# Substitutions in a minibinder against a Uma2 family endonuclease

The target was a Uma2 family endonuclease from Thermomonosporaceae.

Target sequence: MTATHEVPEEPPRVHADLREAFAALDVKPGFRAELVDGEISVSPPRDGRHETIVVAVDDWVREVHRLRLHRNLTLISPEGEYVPDGIAAPKGAFAGREWHSKPDGVAMVLEVTSGGSRDRKSAERDRGPKRRGYAAADIPLYLLIDRLEDKATIFSEPRGDDYTHSASVVLGEDLRIPAPLEGVLPTGEF

Starting binder sequence: NSDDPLTIIIRIELDPDTDDPELIAELERIGRQMLRDLARALREFLKDNPLITVRSYFFKPGGDEQ

Here is the predicted structure of the unmutated complex.
Amino acid sequence: MTATHEVPEEPPRVHADLREAFAALDVKPGFRAELVDGEISVSPPRDGRHETIVVAVDDWVREVHRLRLHRNLTLISPEGEYVPDGIAAPKGAFAGREWHSKPDGVAMVLEVTSGGSRDRKSAERDRGPKRRGYAAADIPLYLLIDRLEDKATIFSEPRGDDYTHSASVVLGEDLRIPAPLEGVLPTGEF
Amino acid sequence: NSDDPLTIIIRIELDPDTDDPELIAELERIGRQMLRDLARALREFLKDNPLITVRSYFFKPGGDEQ
């Protein structure tokens, strides 16, 4: 489905003509278009291994915090436009909103790196530009499941263009998630 | 801004969650065709703005930048 999206009032960090061009882009179903580090990036479909982690995190936010892990939405940031693997927010938080939404009311975003690839550039976007973009959007928590480095990292306390706090565990160990979602995320099935 | 020259870069980075070589080759074929089609469509969209140039790049794991 192609939706008309209204471009939000832009901060000076991303050229308005680039955002308009991005909004006009019509990628093949299953692919995802993102605006990362001043460039349009198009990613191929994921397969089933990635989905196991996403489902586990969805179960956790639902059971522990009564939230849902929303998917298939573009979140708008001062630094770009991203399609995270999951958006933890209350049920119905995006009801009536367009496909390109500002991240108001979002408690956490999830990114899971590709698991079978040696291409480091996609993972470097998750580790750098996207992290800064989510912080610039004032999203309280960024959970990165890095299957290439075998670790789960929670970033918190966004200030300006980055998170000021982080904690990591090796995959398989429990990860403490800080406020606003406080709790222990098991990663044994990751 | 609209008065400044702008180069718009479209980048497809093939990073599949599979090691099946036949599936990887098929995803590469699809991705390359889509990149050509997207670049063409975007140039058509922007044809009234002579200050904008569109460039496109395709990357695959372990392969050359294109």

All structures and binding outcomes here were computed, and only experiments could confirm them.

## 1. p.Leu38Asn/p.Pro61Tyr

The p.Leu38Asn/p.Pro61Tyr mutant was a better predicted binder than the starting design and became the reference, the design to build on and beat. In the binder's helix, Leu38 had rested against target Leu25 and Val27. Asn38 kept Leu25, exchanged Val27 for Asp26 and hydrogen-bonded to the Asp26 backbone. On the binder's second strand, Pro61 had only grazed target Ser117, whereas the larger Tyr61 reached Arg118 and Asp119. Either substitution could have supplied the gain.

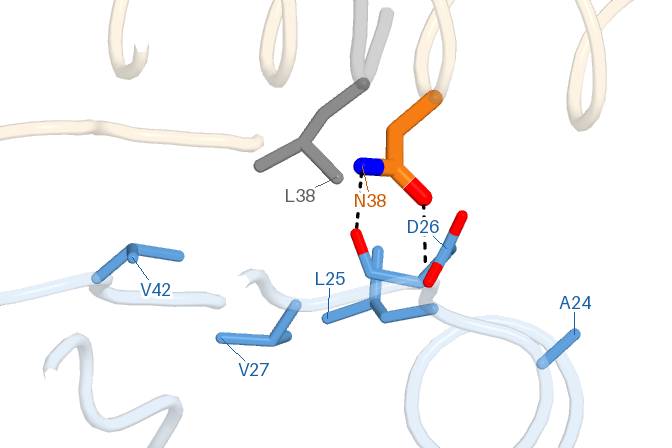
Binder p.Leu38Asn, with the old side chain gray, the new one orange, and target residues including Leu25, Asp26 and Val27 blue. In every panel, a dashed line is a polar contact in that particular model; only those that persist from model to model count as bonds in the text.

## 2. p.Leu42Pro/p.Phe45Gln

With p.Leu42Pro/p.Phe45Gln, the design was a far poorer predicted binder than the reference. Binder Leu42 had touched target Ala21, and binder Phe45 had lain against target Glu20. The mutant could not be placed reliably, so its contacts were unknown. Proline may have disrupted the helix, and glutamine offered less nonpolar surface than phenylalanine.

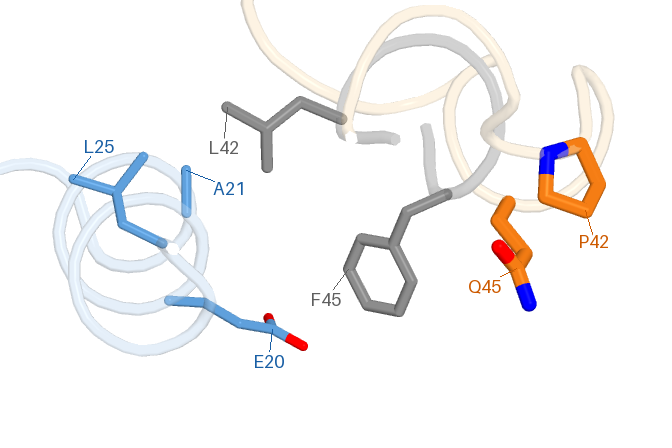
Binder p.Leu42Pro/p.Phe45Gln laid onto the reference pose beside target Glu20, Ala21 and Leu25.

## 3. p.Leu14Ala/p.Pro16Asp

The pair p.Leu14Ala/p.Pro16Asp gave a much poorer predicted binder. Leu14, ending the binder's first strand, had packed against target Pro44, which binder Pro16 only brushed. No dependable model of the new complex emerged. Alanine plausibly gave up that hydrophobic contact, while aspartate may have loosened the loop or added unwelcome charge near target Asp47.

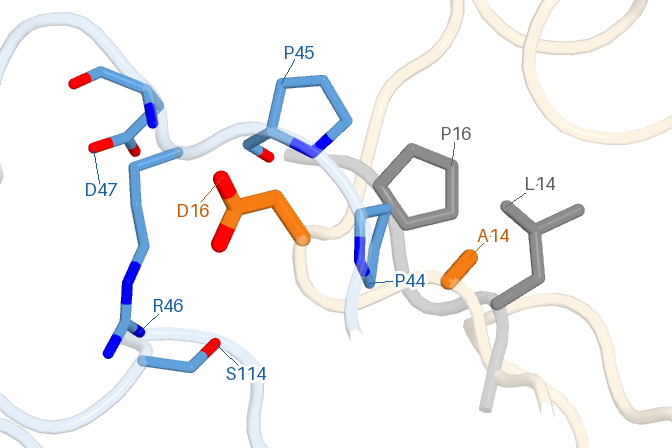
Binder p.Leu14Ala/p.Pro16Asp superimposed on the reference pose near target Pro44, Pro45 and Asp47.

## 4. p.Asn38His/p.Tyr61Gln

Introducing p.Asn38His/p.Tyr61Gln made the design a far poorer predicted binder. In the reference, binder Asn38 bonded to the backbone of target Asp26, and binder Tyr61 lay against target Arg118 and Asp119. The mutant's binding mode was uncertain. A histidine ring may not have reproduced the small amide's geometry, or glutamine may have been an inadequate replacement for the aromatic ring.

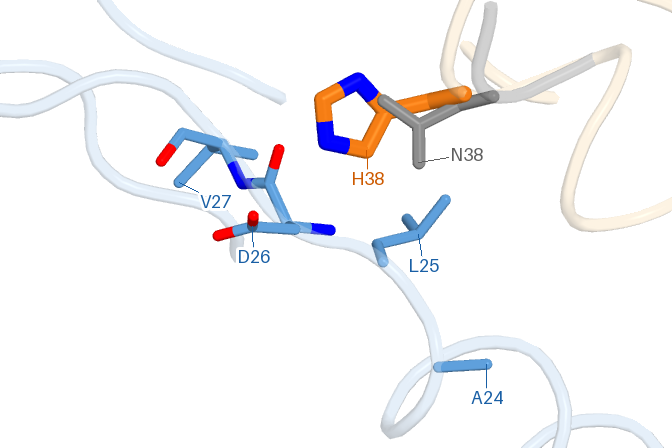
Binder p.Asn38His beside target Ala24, Leu25, Asp26 and Val27.

## 5. p.Leu42Tyr/p.Tyr61Phe

The p.Leu42Tyr/p.Tyr61Phe mutant was a much poorer predicted binder, with no trustworthy pose. Binder Leu42 had faced target Ala21, where a bulky, polar-tipped ring might have crowded the two helices. Binder position 61, previously against target Arg118 and Asp119, lost only a hydroxyl, but that loss could not be cleared of blame.

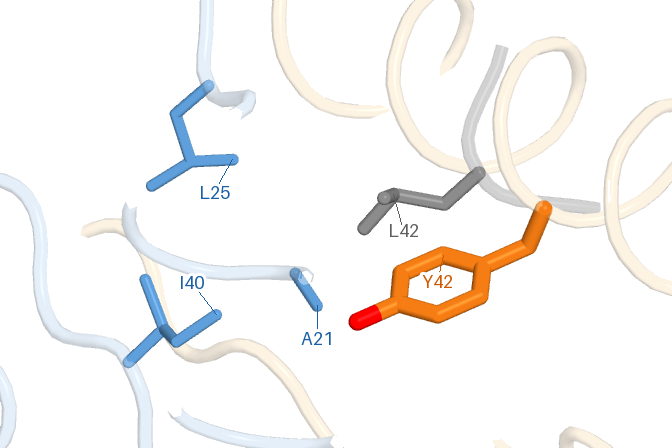
Binder p.Leu42Tyr overlaid on the reference pose with target Ala21, Leu25 and Ile40.

## 6. p.Asp17His/p.Leu42Trp

Combining p.Asp17His/p.Leu42Trp produced a far poorer predicted binder. Binder Asp17 had hydrogen-bonded to the backbone of target Asp47 despite their like charges, and the mutant's placement was too doubtful to show what histidine did. Tryptophan may have been too large opposite target Ala21. Proline, tyrosine and tryptophan at binder position 42 had all accompanied large losses, though none was tested alone.

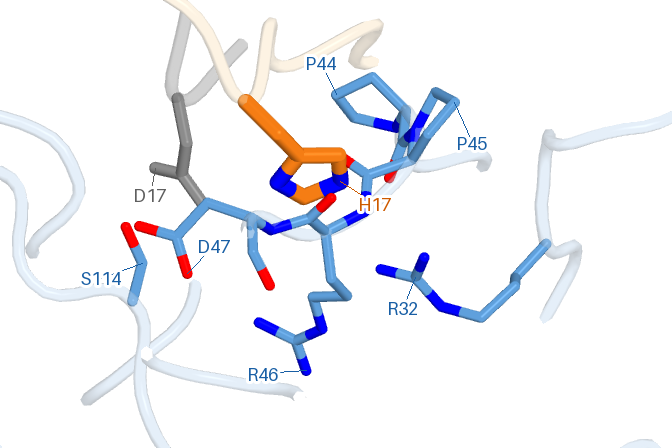
Binder p.Asp17His laid onto the reference pose near target Arg46, Asp47 and Ser114.

## 7. p.Leu46Phe

The single substitution p.Leu46Phe yielded a better predicted binder, which became the reference. Leu46 in the binder's helix had made no lasting target contact, whereas Phe46 reached target Asp17 and Ala21. Binder Leu6 also gained target Leu18, although binder Asp17 lost its hydrogen bond to target Asp47. The ring probably filled space against the target helix that leucine had left open.

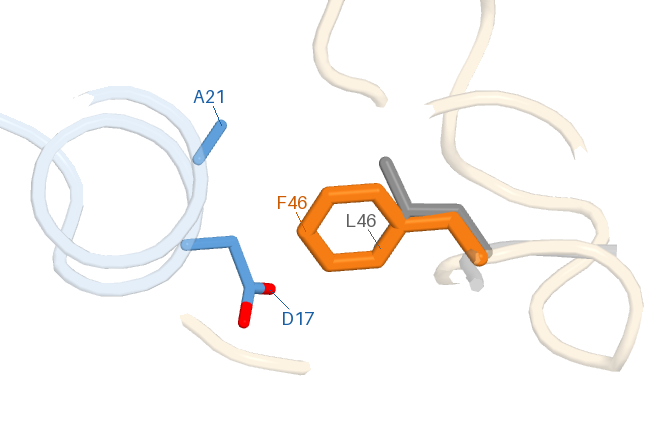
Binder p.Leu46Phe with target Asp17 and Ala21.

## 8. p.Asp17Arg/p.Gly63Val

Predicted binding was essentially unchanged by p.Asp17Arg/p.Gly63Val, and the reference stood. Binder Asp17 had sat near the negative target Asp47, while Arg17 sat near the positive target Arg49, apparently trading one repulsion for another. Binder Gly63 had skimmed target Arg118, and Val63 found no steady partner.

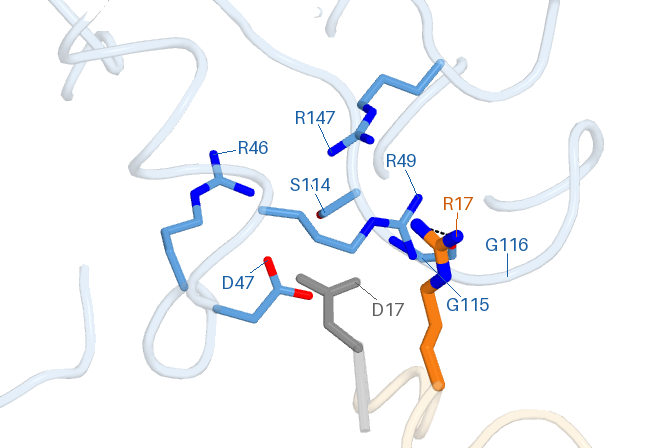
Binder p.Asp17Arg near target Arg46, Asp47 and Arg49.

## 9. p.Met34His/p.Asp64Lys

The p.Met34His/p.Asp64Lys mutant was a far poorer predicted binder. Met34 in the binder's helix had nestled among target Val27, Lys28 and Phe31. His34 lost Phe31, and binder Leu27 lost target Phe31 and Pro45. Binder position 64 had no consistent contact before or after, making weakened hydrophobic packing around position 34 the likelier cause.

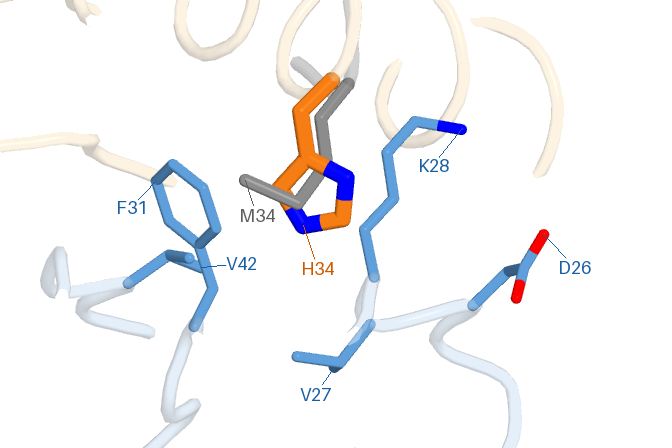
Binder p.Met34His among target Val27, Lys28 and Phe31.

## 10. p.Pro16His/p.Asp17Leu

With p.Pro16His/p.Asp17Leu, the design was a comparable predicted binder, and neither substitution was kept. Neither residue at binder position 16 engaged the target steadily. Leucine at binder position 17 removed the like charge beside target Asp47 but also most of the contact, so the effects may have cancelled.

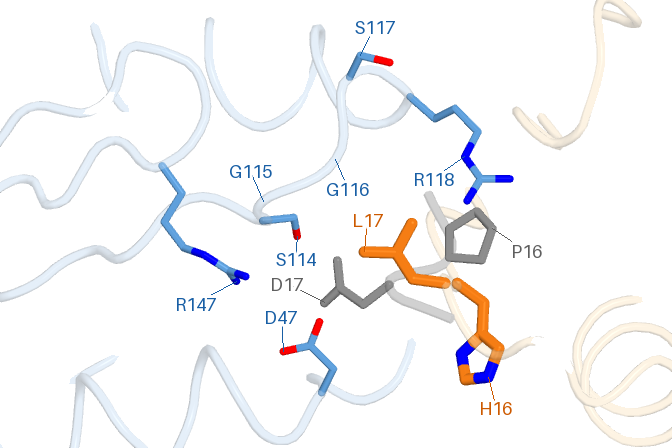
Binder p.Pro16His/p.Asp17Leu near target Asp47, Ser114 and Gly115.

## 11. p.Met34Glu

On its own, p.Met34Glu made a much poorer predicted binder. Binder Glu34 retained methionine's contacts with target Val27 and Lys28 and added a hydrogen bond to the Lys28 backbone. However, both it and binder Leu27 lost target Phe31. The new bond apparently could not repay the lost packing and the cost of placing a charge in largely nonpolar surroundings.

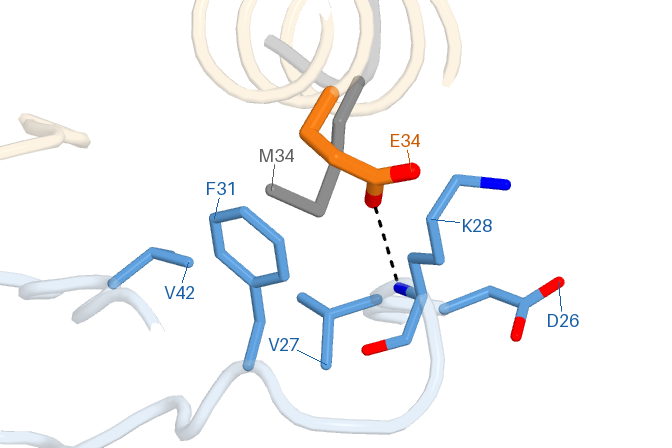
Binder p.Met34Glu with target Val27, Lys28 and Phe31.

## 12. p.Asn1His/p.Met34Leu

The pair p.Asn1His/p.Met34Leu resulted in a poorer predicted binder. The binder's first residue lost its backbone hydrogen bond to target His15. Binder Leu34 still touched target Val27, Lys28 and Phe31, but binder Leu6, Leu27 and Asn38 lost packing against target Leu18, Pro45 and Asp26, respectively. The branched side chain may have shifted the helix, although the terminal substitution could also have contributed.

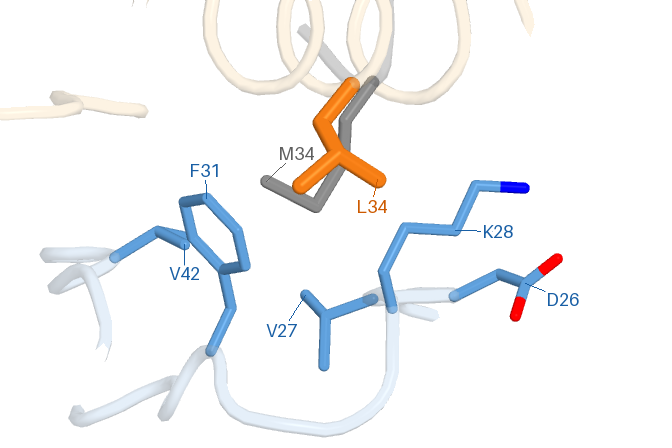
Binder p.Met34Leu beside target Val27, Lys28 and Phe31.

## 13. p.Ile12Ala/p.Phe45Arg

The p.Ile12Ala/p.Phe45Arg mutant was a better predicted binder and took over as the reference. Binder Phe45 had simply leaned on target Glu20, whereas Arg45 formed a salt bridge with it and reached target Ala24. Neighbouring binder Phe46 also gained Glu20. On the binder's first strand, Ala12 kept little of isoleucine's contact with target Val42. The charge pairing seemed the likelier benefit, but no mutant isolated it.

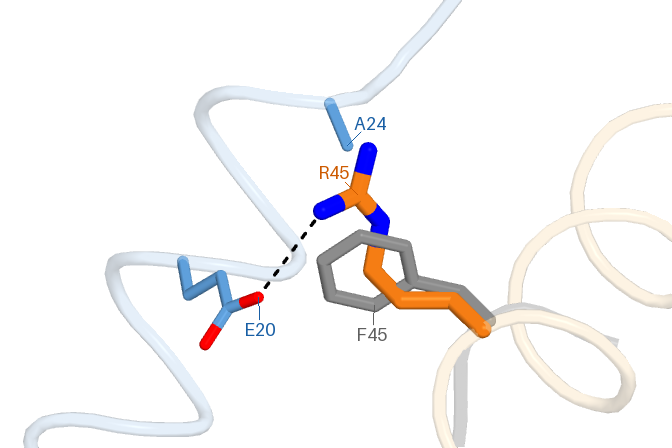
Binder p.Phe45Arg with target Glu20 and Ala24.

## 14. p.Ala12Phe/p.Glu13Asn

Against the new reference, p.Ala12Phe/p.Glu13Asn was a poorer predicted binder. Binder Phe12 packed against target Phe31 and Val42, which alanine had not done. Binder Asn13 hydrogen-bonded to target Ser41, Val42 and Arg125, but glutamate's salt bridge to Arg125 was gone, and binder Leu14 lost target Pro44. Those losses may have outweighed the added contacts.

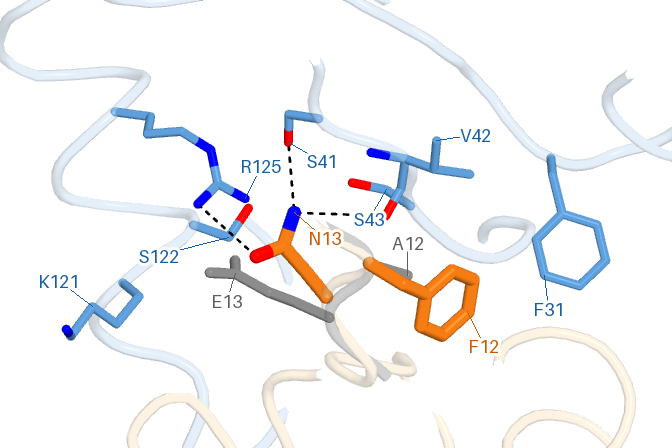
Binder p.Ala12Phe/p.Glu13Asn near target Phe31, Ser41, Val42 and Arg125.

## 15. p.Leu6Glu/p.Met34Ile

Substituting p.Leu6Glu/p.Met34Ile left a poorer predicted binder. Binder Leu6 had packed against target His15, Asp17 and Leu18. Glu6 held only His15 and put a negative charge near target Asp17, while binder Ile8 also lost Leu18. Binder Ile34 kept target Val27, Lys28 and Phe31 but fell short of Val42, which methionine reached in this reference. Repulsion and shorter reach were both plausible causes.

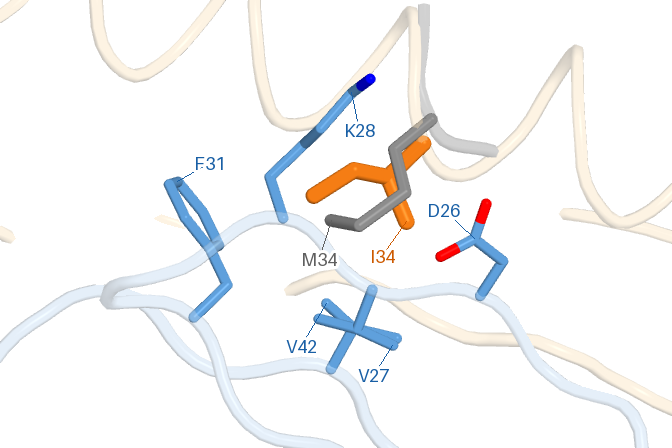
Binder p.Met34Ile among target Val27, Lys28, Phe31 and Val42.

## 16. p.Ile10Leu/p.Ala12Leu

The p.Ile10Leu/p.Ala12Leu mutant was about as good a predicted binder as the reference, which was retained. Binder Ile10 had packed against target Ile40, whereas Leu10 made only glancing contact with Ile40 and Leu25. Binder Leu12 extended beyond alanine to meet target Phe31 and Val42, so a gain at one strand position may have offset a loss at the other.

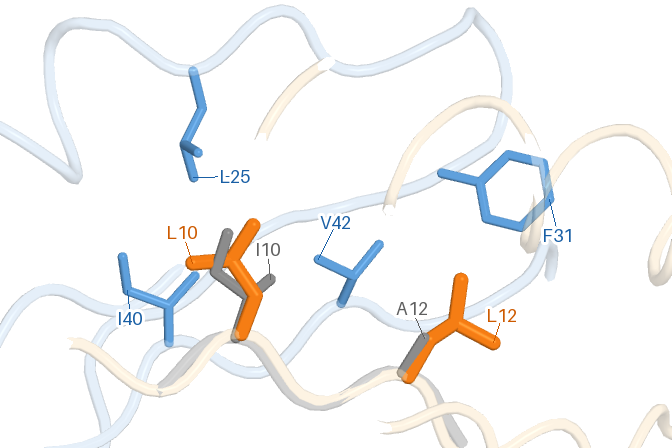
Binder p.Ile10Leu/p.Ala12Leu with target Leu25, Phe31, Ile40 and Val42.

## 17. p.Ile8Leu/p.Glu13Arg

With p.Ile8Leu/p.Glu13Arg, the design was a poorer predicted binder. Binder Leu8 preserved isoleucine's contacts with target Leu18 and Ala21, though binder Leu6 lost Leu18. Binder Arg13 gained a backbone hydrogen bond with target Val42 but replaced the salt bridge to target Arg125 with a like-charge encounter. The charge reversal was the more probable cause.

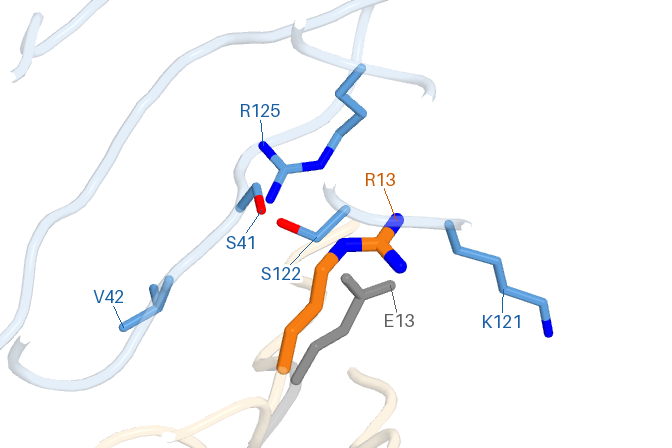
Binder p.Glu13Arg beside target Val42, Lys121 and Arg125.

## The resulting design

Mutant 13 was the best overall and a far better predicted binder than the start. It carried p.Ile12Ala/p.Leu38Asn/p.Phe45Arg/p.Leu46Phe/p.Pro61Tyr, and its interface was modelled with confidence.

Final binder sequence: NSDDPLTIIIRAELDPDTDDPELIAELERIGRQMLRDNARALRERFKDNPLITVRSYFFKYGGDEQ

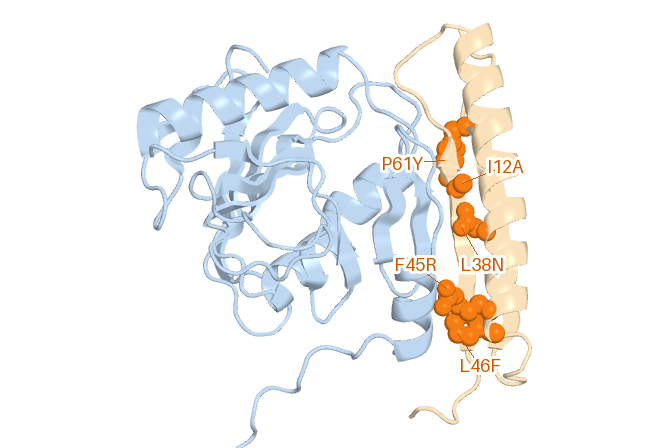
The final complex, with the target pale blue, the binder pale orange and side chains differing from the start as orange spheres.

## What the predictions favored

The predictions favored a binder strand pairing backbone to backbone with target Ile40 and Val42. Its aliphatic Leu6, Ile8, Ile10 and Leu14 covered target Leu18, Ala21, Ile40 and Pro44, while its Arg11 and Glu13 complemented the charges of target Glu39 and Arg125. Binder position 12 could be small.

Along the binder's helix, the models preferred a flexible, unbranched, nonpolar methionine at position 34, joining Leu27 and Ile30 around target Phe31. The best design also had a small amide at 38 for the target Asp26 backbone, leucine at 42 opposite target Ala21, a positive side chain at 45 for target Glu20, and an aromatic ring at 46 against target Asp17 and Ala21. Beyond the helix, binder Tyr61 met target Arg118. Only the preferences at 34 and 46 rested on single substitutions.

Changes to the binder's loop at 16 and 17 brought no predicted gain. The predictions argued against polar or charged residues at binder position 34 and, less firmly, against branched ones there, proline or large rings at 42, trimming Leu14, and like charges facing target Asp17 or Arg125.